# Minibinder edits against a Hyphomicrobiales DUF3768 domain-containing protein

The target was a DUF3768 domain-containing protein from Hyphomicrobiales.

Target sequence: MKHENTKVIKLNDAFRTSMVGGSYVLTSGIAALSPADLGAVMHKVRTFDAFTEDDDTEGEHECGSFEHNGVQIVWKIDYYDRQIEWHADPEDPETSRVLTIMLASEY

Starting minibinder: SREEMIRAALELLIRTYERVAGEALKIAKEKGLSSEEIEEIMAEIQEVIKEIEEAGGDLKAKLKLMKKFARALYKLIRLKKKVQ

This is the structural model for those sequences.
């Protein structure tokens, strides 16, 4: 059954597509990509629309995966307070979102 | 590793829960408010914690249960704000 929290979905989509209102983290495998591959991966993350219940089990657009040049990539959003110390409510306007992009082998 | 990331994420949920529950109970006591709603959510979270422990090495089940934990925790965070 599909989760129906449209506010969280909108906030997550806006953050992922704009990369504004939080920060992003690249794992070592992603950071080692050529500038061209990294740019393409970032574009695929920002334009991602292939959500499935297997990856995004709660339907809140928190996680996804895709293939780039034969390599499986995973991204996910986590929610923290401003100090990156405590877990925080995704609906709170003061929540800091962190988007992590990684190779599936790193996840 | 996935196991390390799951362990770290679970630890963060538990630490956040303990802090928020403690603060919510303290505020309710100071203001002479009932703690019944707080305790109901705490019982829900404690049951989910037991389920996570029982999942053992089933990482997919743990991840699903950790999302259930987080949803209950959000209810507690919002309740704490309401009573402040």
């Amino acid at each position: 059954m599909k989760h129906e929290n449209t506010k969280v979905i909108k906030l997550n989509d806006a953050f992922r597509t704009s990369m504004v209102g939080g920060s992003y983290v690249l794992t070592s495998g992603i950071a080692a990509l050529s500038p061209a591959d990294l740019g393409a991966v970032m574009h695929k993350v920002r334009t991602f629309d292939a959500f499935t219940e297997d990856d995004d089990t709660e339907g809140e657009h928190e996680c996804g995966s895709f293939e780039h040049n034969g390599v499986q990539i995973v991204w996910k959003i986590d929610y923290y307070d401003r100090q990156i110390e405590w877990h925080a409510d995704p609906e709170d306007p003061e929540t800091s979102r962190v988007l992590t992009i990684m190779l599936a082998s790193e996840y | 590793s996935r196991e390390e990331m799951i362990r770290a994420a679970l630890e963060l949920l538990i630490r956040t829960y303990e802090r928020v529950a403690g603060e919510a109970l303290k505020i309710a006591k100071e203001k002479g408010l009932s703690s019944e709603e707080i305790e109901e959510i705490m019982a829900e979270i404690q049951e989910v914690i037991k389920e996570i422990e029982e999942a053992g090495g089933d990482l997919k089940a743990k991840l699903k249960l950790m999302k259930k934990f987080a949803r209950a925790l959000y209810k507690l965070i919002r309740l704490k704000k309401k009573v402040q």

All structures and changes in binding described here were computed, and none was measured.

## Around the target's Trp86 and His87

The first mutant, L13D, was a much poorer predicted binder than the starting design. Leu13, in the binder's first helix, had packed against the target's His87, and with aspartate there the complex could not be modelled with confidence. A short, charged side chain probably could not replace the nonpolar cover that leucine gave the ring. The starting sequence remained the working design.

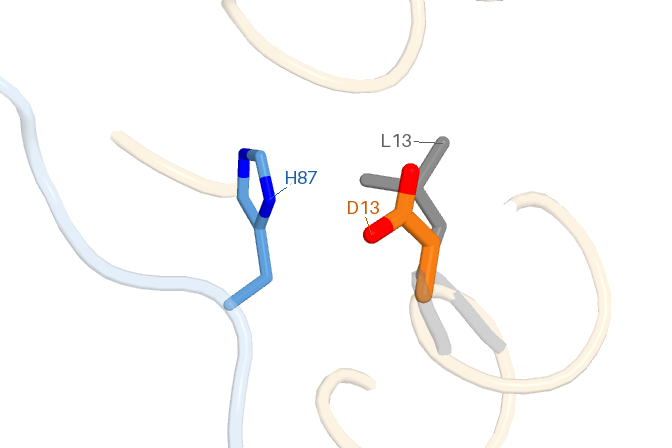
L13D near the target's His87, with the mutant laid onto the earlier design's pose, the old side chain gray, the new one orange and the target blue. In every panel, a dashed line is a polar contact in that particular model; a bond that most other predictions lack is treated as absent in the text.

For R15K, also in the first helix, the predicted effect was negative. Lysine still lay against the target's Trp86, as arginine had, but the binder's Met5 lost its contact with the target's Tyr107. Since the charge was unchanged, arginine's flat guanidinium group may simply have suited the indole ring better. The edit was dropped.

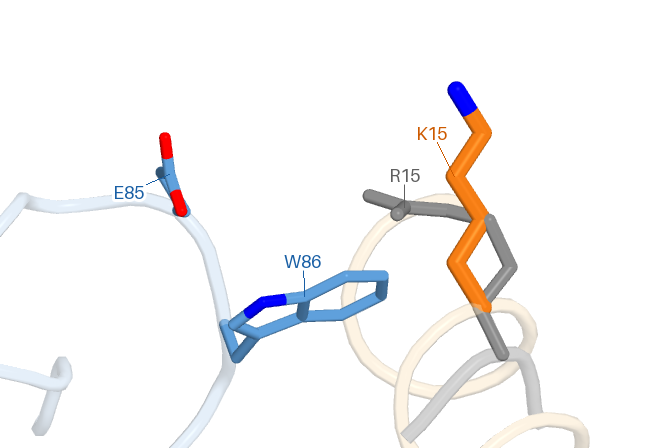
R15K with the target's Glu85 and Trp86.

Y74R, in the third helix, gave a better predicted binder. Tyrosine had hydrogen-bonded to the target's His87 and packed along the loop from there to Pro90. Arginine kept the Pro90 contact, gave up the rest and formed a salt bridge with the target's Glu60. Elsewhere, the binder's Leu63, Leu73 and Arg78 gained packing against the target's Tyr107, His87 and Asp89, respectively. A long, positive side chain plausibly suited these acidic loops, and the mutant became the working design.

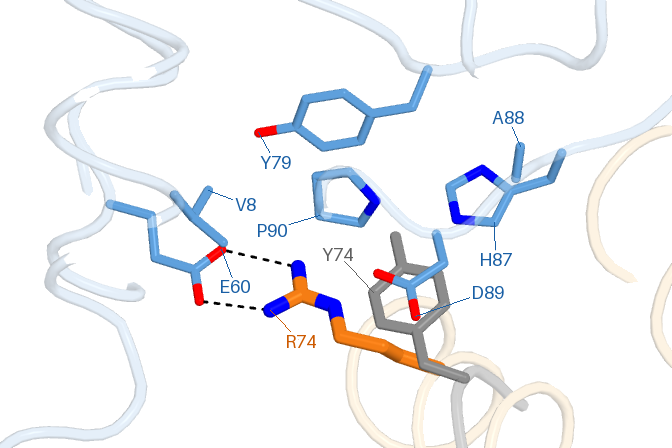
Y74R among the target's Val8, Glu60, Tyr79, His87, Ala88, Asp89 and Pro90.

The predicted effect of R15T was strongly negative. In the new working design, the binder's Arg15 both rested on the target's Trp86 and hydrogen-bonded to the backbone of Glu85. Threonine left no reliable binding arrangement. It was probably too short to do either job, and its branched side chain is also less favorable in a helix.

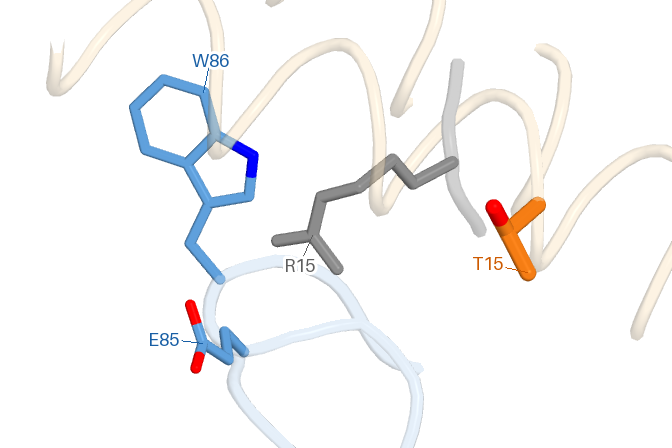
R15T beside the target's Glu85 and Trp86.

R15K+I77V was a far poorer predicted binder, and its placement on the target was uncertain. The edits replaced the arginine at the target's Glu85 and Trp86 and shortened Ile77, a third-helix residue that packed against the target's Ala88. R15K had already been unfavorable in an earlier background, but the share owed to valine could not be separated. Neither edit was kept.

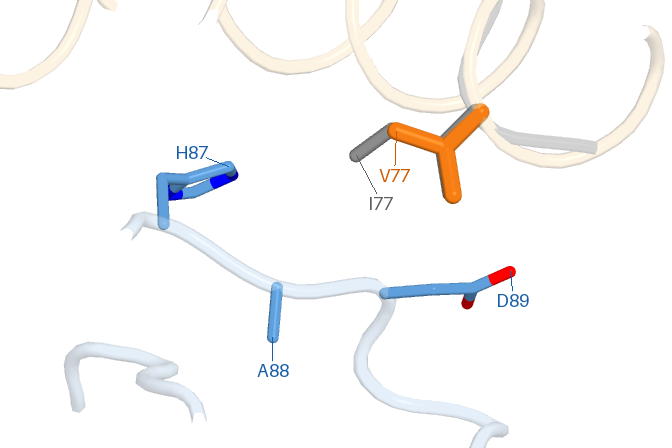
I77V near the target's His87, Ala88 and Asp89, with the mutant laid onto the earlier design's pose.

With L12Q, the predicted effect was again strongly negative. Leu12, in the binder's first helix, had nestled among the target's Tyr80, Trp86 and His87, whereas the glutamine mutant could not be docked convincingly. Burying a polar amide among those rings would likely cost hydrogen bonds to water with little in return.

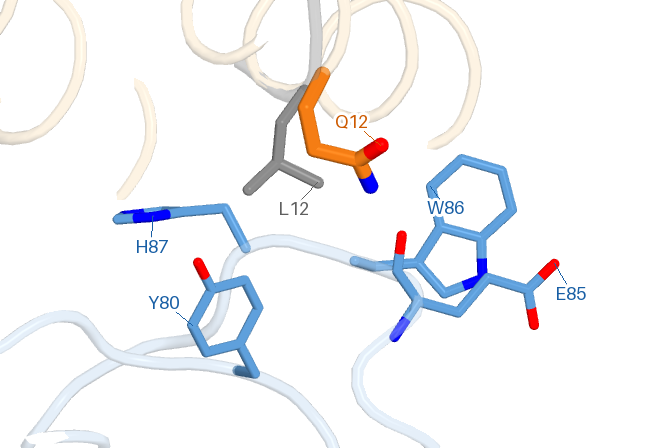
L12Q at the target's Tyr80, Glu85, Trp86 and His87, with the mutant laid onto the earlier design's pose.

I77K also made a much poorer predicted binder. Isoleucine's packing against the target's Ala88 gave way to a complex with no dependable geometry. Although acidic target residues lay nearby, this particular spot seemed to suit a nonpolar side chain better than a charged one.

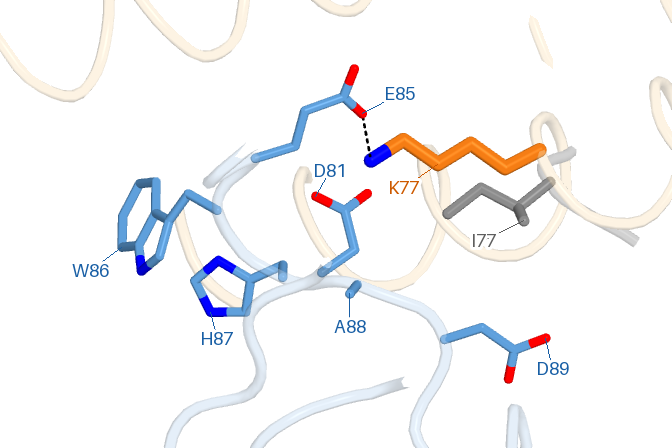
I77K with the target's Asp81, Glu85, Trp86, His87, Ala88 and Asp89.

R19Y, further along the first helix, had a large negative predicted effect. Arg19 had lain against the target's Trp86, and the tyrosine mutant had no well-supported position on the target. Arginine's flexibility, or the attraction between its charge and the indole ring, may have been what tyrosine lacked. The working design still carried only Y74R.

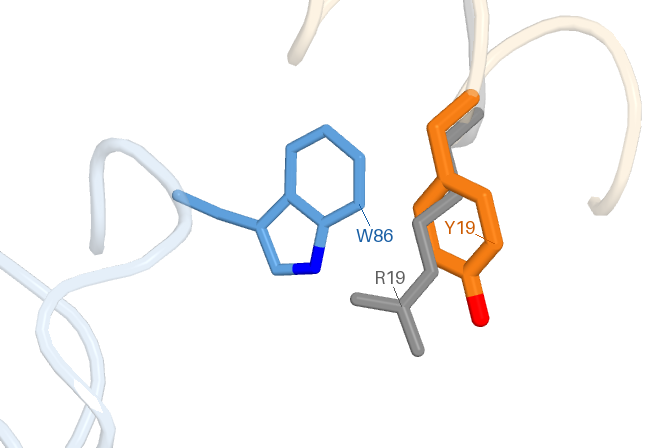
R19Y next to the target's Trp86.

## From the aromatic patch to the target's Thr57, Lys76 and Tyr107

L12I+K67R was a far better predicted binder. Ile12 kept leucine's contacts with the target's Tyr80, Trp86 and His87 and also reached Ile84. In the third helix, Lys67 had formed a salt bridge with the target's Glu62. Arg67 instead packed against Glu62 and Cys63 and hydrogen-bonded to Thr57 and the backbone of Asp55.

The binder's Arg2 also shifted, leaving the backbone of the target's Tyr107 for that of Leu103 and packing against Thr27 and Met102. The binder's Thr16 and Leu63 lost their packing with the target's Trp86 and Tyr107, respectively. A closer nonpolar fit and arginine's wider hydrogen bonding could each have helped, but neither edit was tested alone. Both entered the working design.

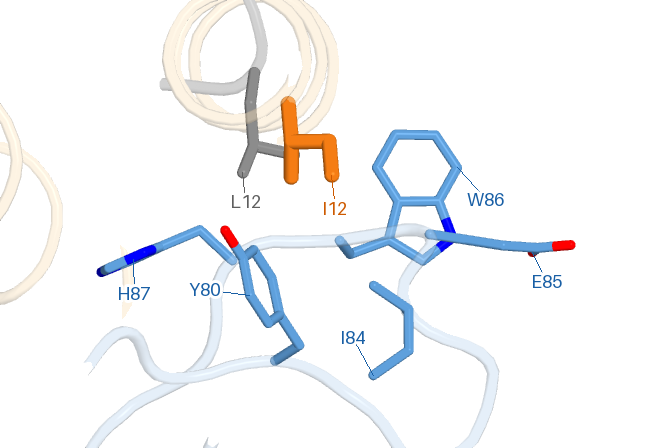
L12I among the target's Tyr80, Ile84, Glu85, Trp86 and His87.

For R15W+A70N, the predicted effect was strongly negative, and no credible complex emerged. Tryptophan replaced the arginine that had engaged the target's Trp86 and the Glu85 backbone. Asparagine added polar bulk in the third helix, where Ala70 had only grazed the target's His87. Either could have been responsible, though the result agreed with the earlier replacements of Arg15. Both edits were discarded.

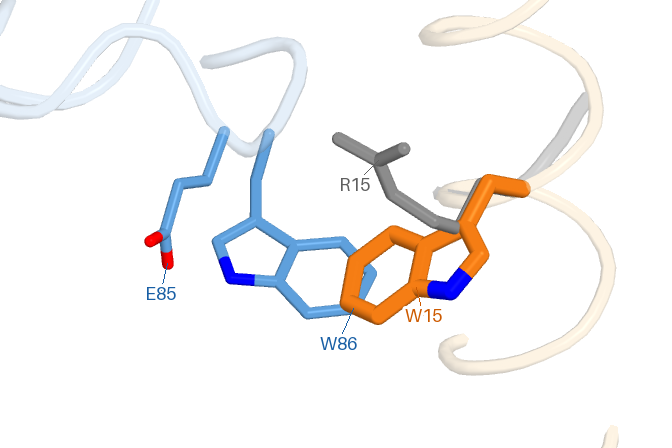
R15W by the target's Glu85 and Trp86, with the mutant laid onto the earlier design's pose.

L63W had a positive predicted effect. Leu63, in the third helix, had packed against the target's Lys76, and the larger tryptophan spanned both Lys76 and Tyr107. The binder's Arg67 gained a hydrogen bond to Tyr107 as well, while its Arg2 lost the contacts with the target's Thr27, Met102 and Leu103. The broad ring probably covered the lysine's aliphatic stem and the tyrosine well enough to outweigh that loss. L63W was added to the working design.

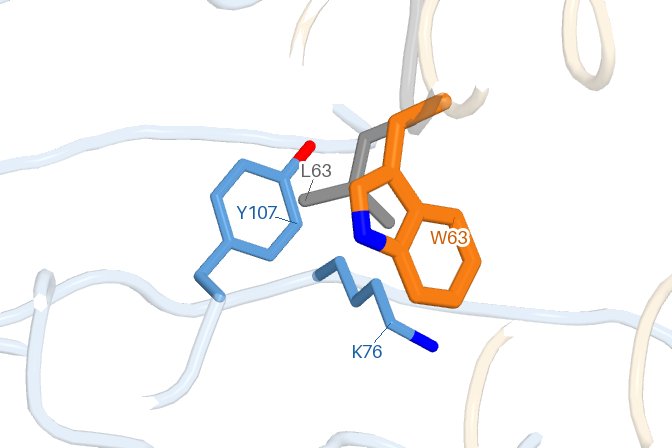
L63W with the target's Lys76 and Tyr107.

The double mutant L13A+R67M was a much poorer predicted binder. Alanine only brushed the target's His87, where leucine had packed against it. Met67 lay against the target's Lys76, giving up arginine's hydrogen bonds to Thr57 and Tyr107 and its packing on Glu62. The binder's Lys64 also lost contact with Thr57. Nonpolar cover and polar anchoring were removed together, so their separate costs remained unknown, and neither edit was retained.

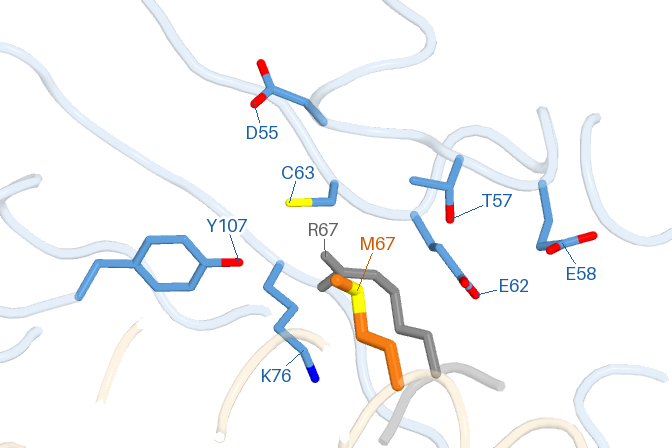
R67M among the target's Asp55, Thr57, Glu58, Glu62, Cys63, Lys76 and Tyr107.

## The third helix and the target's acidic loops

I77P had a strongly negative predicted effect. By this stage the binder's Ile77 made only glancing contact with the target's His87, and proline made no consistent contact at all. So small a loss hardly explained the result. More likely, proline distorted the helix that presented the binder's Arg74, Arg78 and Lys81 to the target.

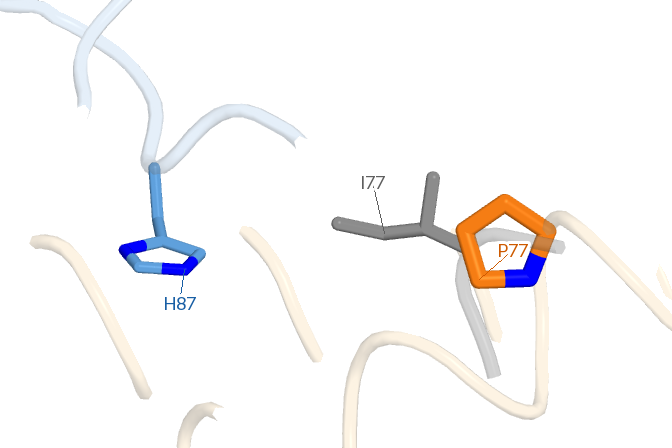
I77P near the target's His87.

K68N+R78Y gave a far poorer predicted binder, which could not be placed reliably. The binder's Lys68 had been only marginally in contact with the target's Glu58, but Arg78 had formed salt bridges with Asp89 and Glu91. Losing those was the more obvious explanation, although both edits removed positive charge facing acidic loops and neither was isolated.

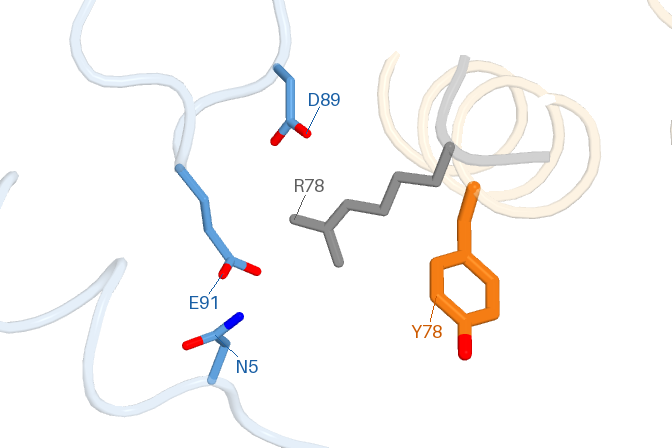
R78Y with the target's Asn5, Asp89 and Glu91.

The predicted effect of the reversion R74Y was strongly negative. It removed the arginine that paired with the target's Glu60 and packed on Pro90, and the modelled complex became uncertain. Tyrosine had supported an interface in the starting design, so the intervening edits may have made the binder more dependent on arginine here.

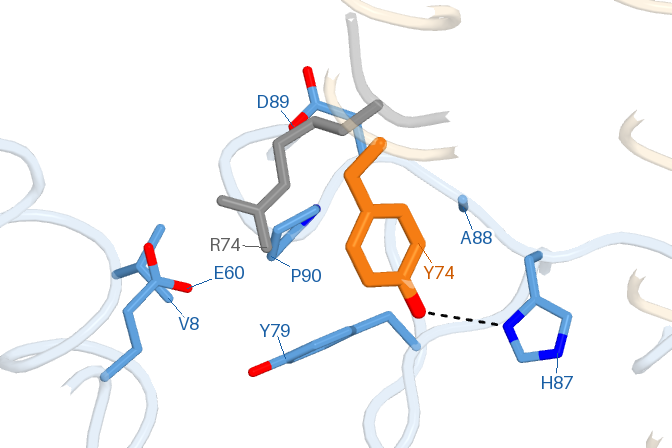
R74Y among the target's Val8, Glu60, Tyr79, His87, Ala88, Asp89 and Pro90.

R78K was a much poorer predicted binder. Lysine kept the salt bridge with the target's Glu91 but not the one with Asp89, which paired with the binder's Lys81 instead. Positive charge alone was apparently insufficient, perhaps because arginine's forked tip could bridge neighboring carboxylates more readily. Arg78 stayed in the working design.

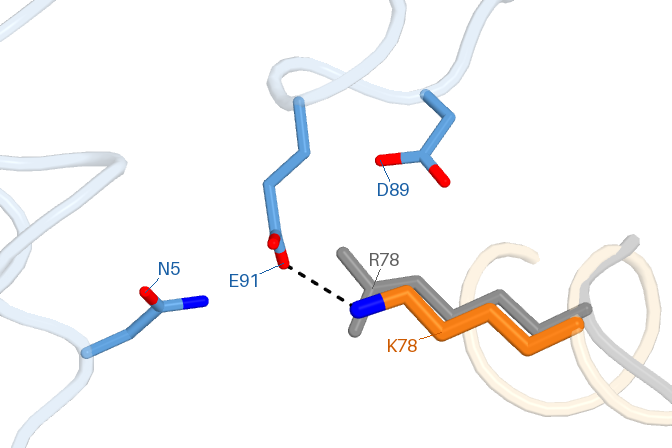
R78K beside the target's Asn5, Asp89 and Glu91.

For R74E+R78Y, the predicted effect was large and negative, with no trustworthy model of the complex. The edits removed the arginines that had paired with the target's Glu60, Asp89 and Glu91, and glutamate may also have been repelled by this acidic surface. Their individual effects could not be distinguished, and both were dropped.

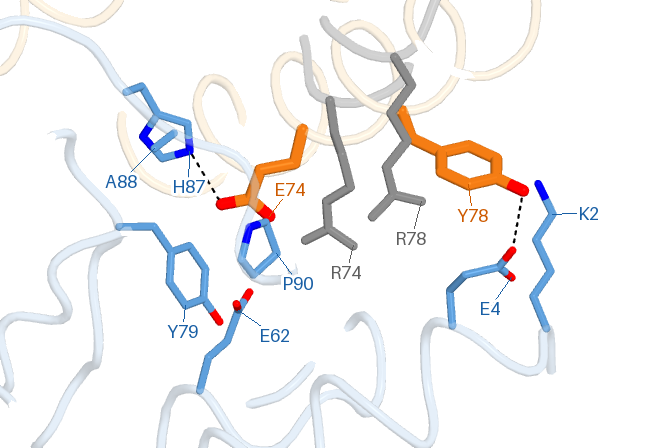
R74E+R78Y with the target's Lys2, Glu4, Glu62, Tyr79, His87, Ala88 and Pro90.

## What the target wants from a binder

The best design carried L12I+L63W+K67R+Y74R. It was a far better predicted binder than the starting design, and its interface was modelled with confidence.

Final sequence: SREEMIRAALEILIRTYERVAGEALKIAKEKGLSSEEIEEIMAEIQEVIKEIEEAGGDLKAKWKLMRKFARALRKLIRLKKKVQ

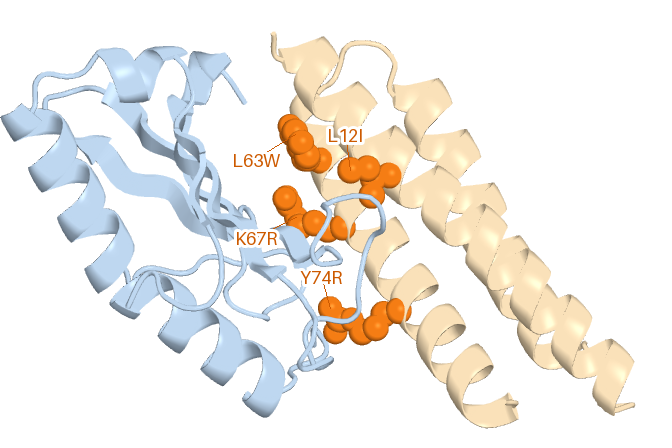
The final complex, with the target pale blue, the binder pale orange and the side chains that differ from the start shown as orange spheres.

At the target's Tyr80, Trp86 and His87, the predictions favored nonpolar side chains from the binder's first helix, namely isoleucine or leucine at position 12 and leucine at 13. They favored arginines at binder positions 15 and 19 against Trp86, with Arg15 also reaching the Glu85 backbone.

On the binder's third helix, they favored tryptophan at 63 across the target's Lys76 and Tyr107, arginine at 74 for Glu60 and arginine at 78 for Asp89 and Glu91. Arginine at 67, hydrogen-bonded to the target's Thr57 and Tyr107, belonged to the best design, but was only ever changed alongside another edit. The binder's Lys60, Lys64, Arg71 and Lys81 made further salt bridges to the acidic loops, though none was varied.

The predictions argued against polar or acidic side chains at binder positions 12 and 13, lysine or proline in place of Ile77, and the removal of positive charge facing the acidic loops. Even lysine was a poorer predicted choice than arginine at positions 15 and 78, suggesting that the shape of the charged group mattered along with its sign.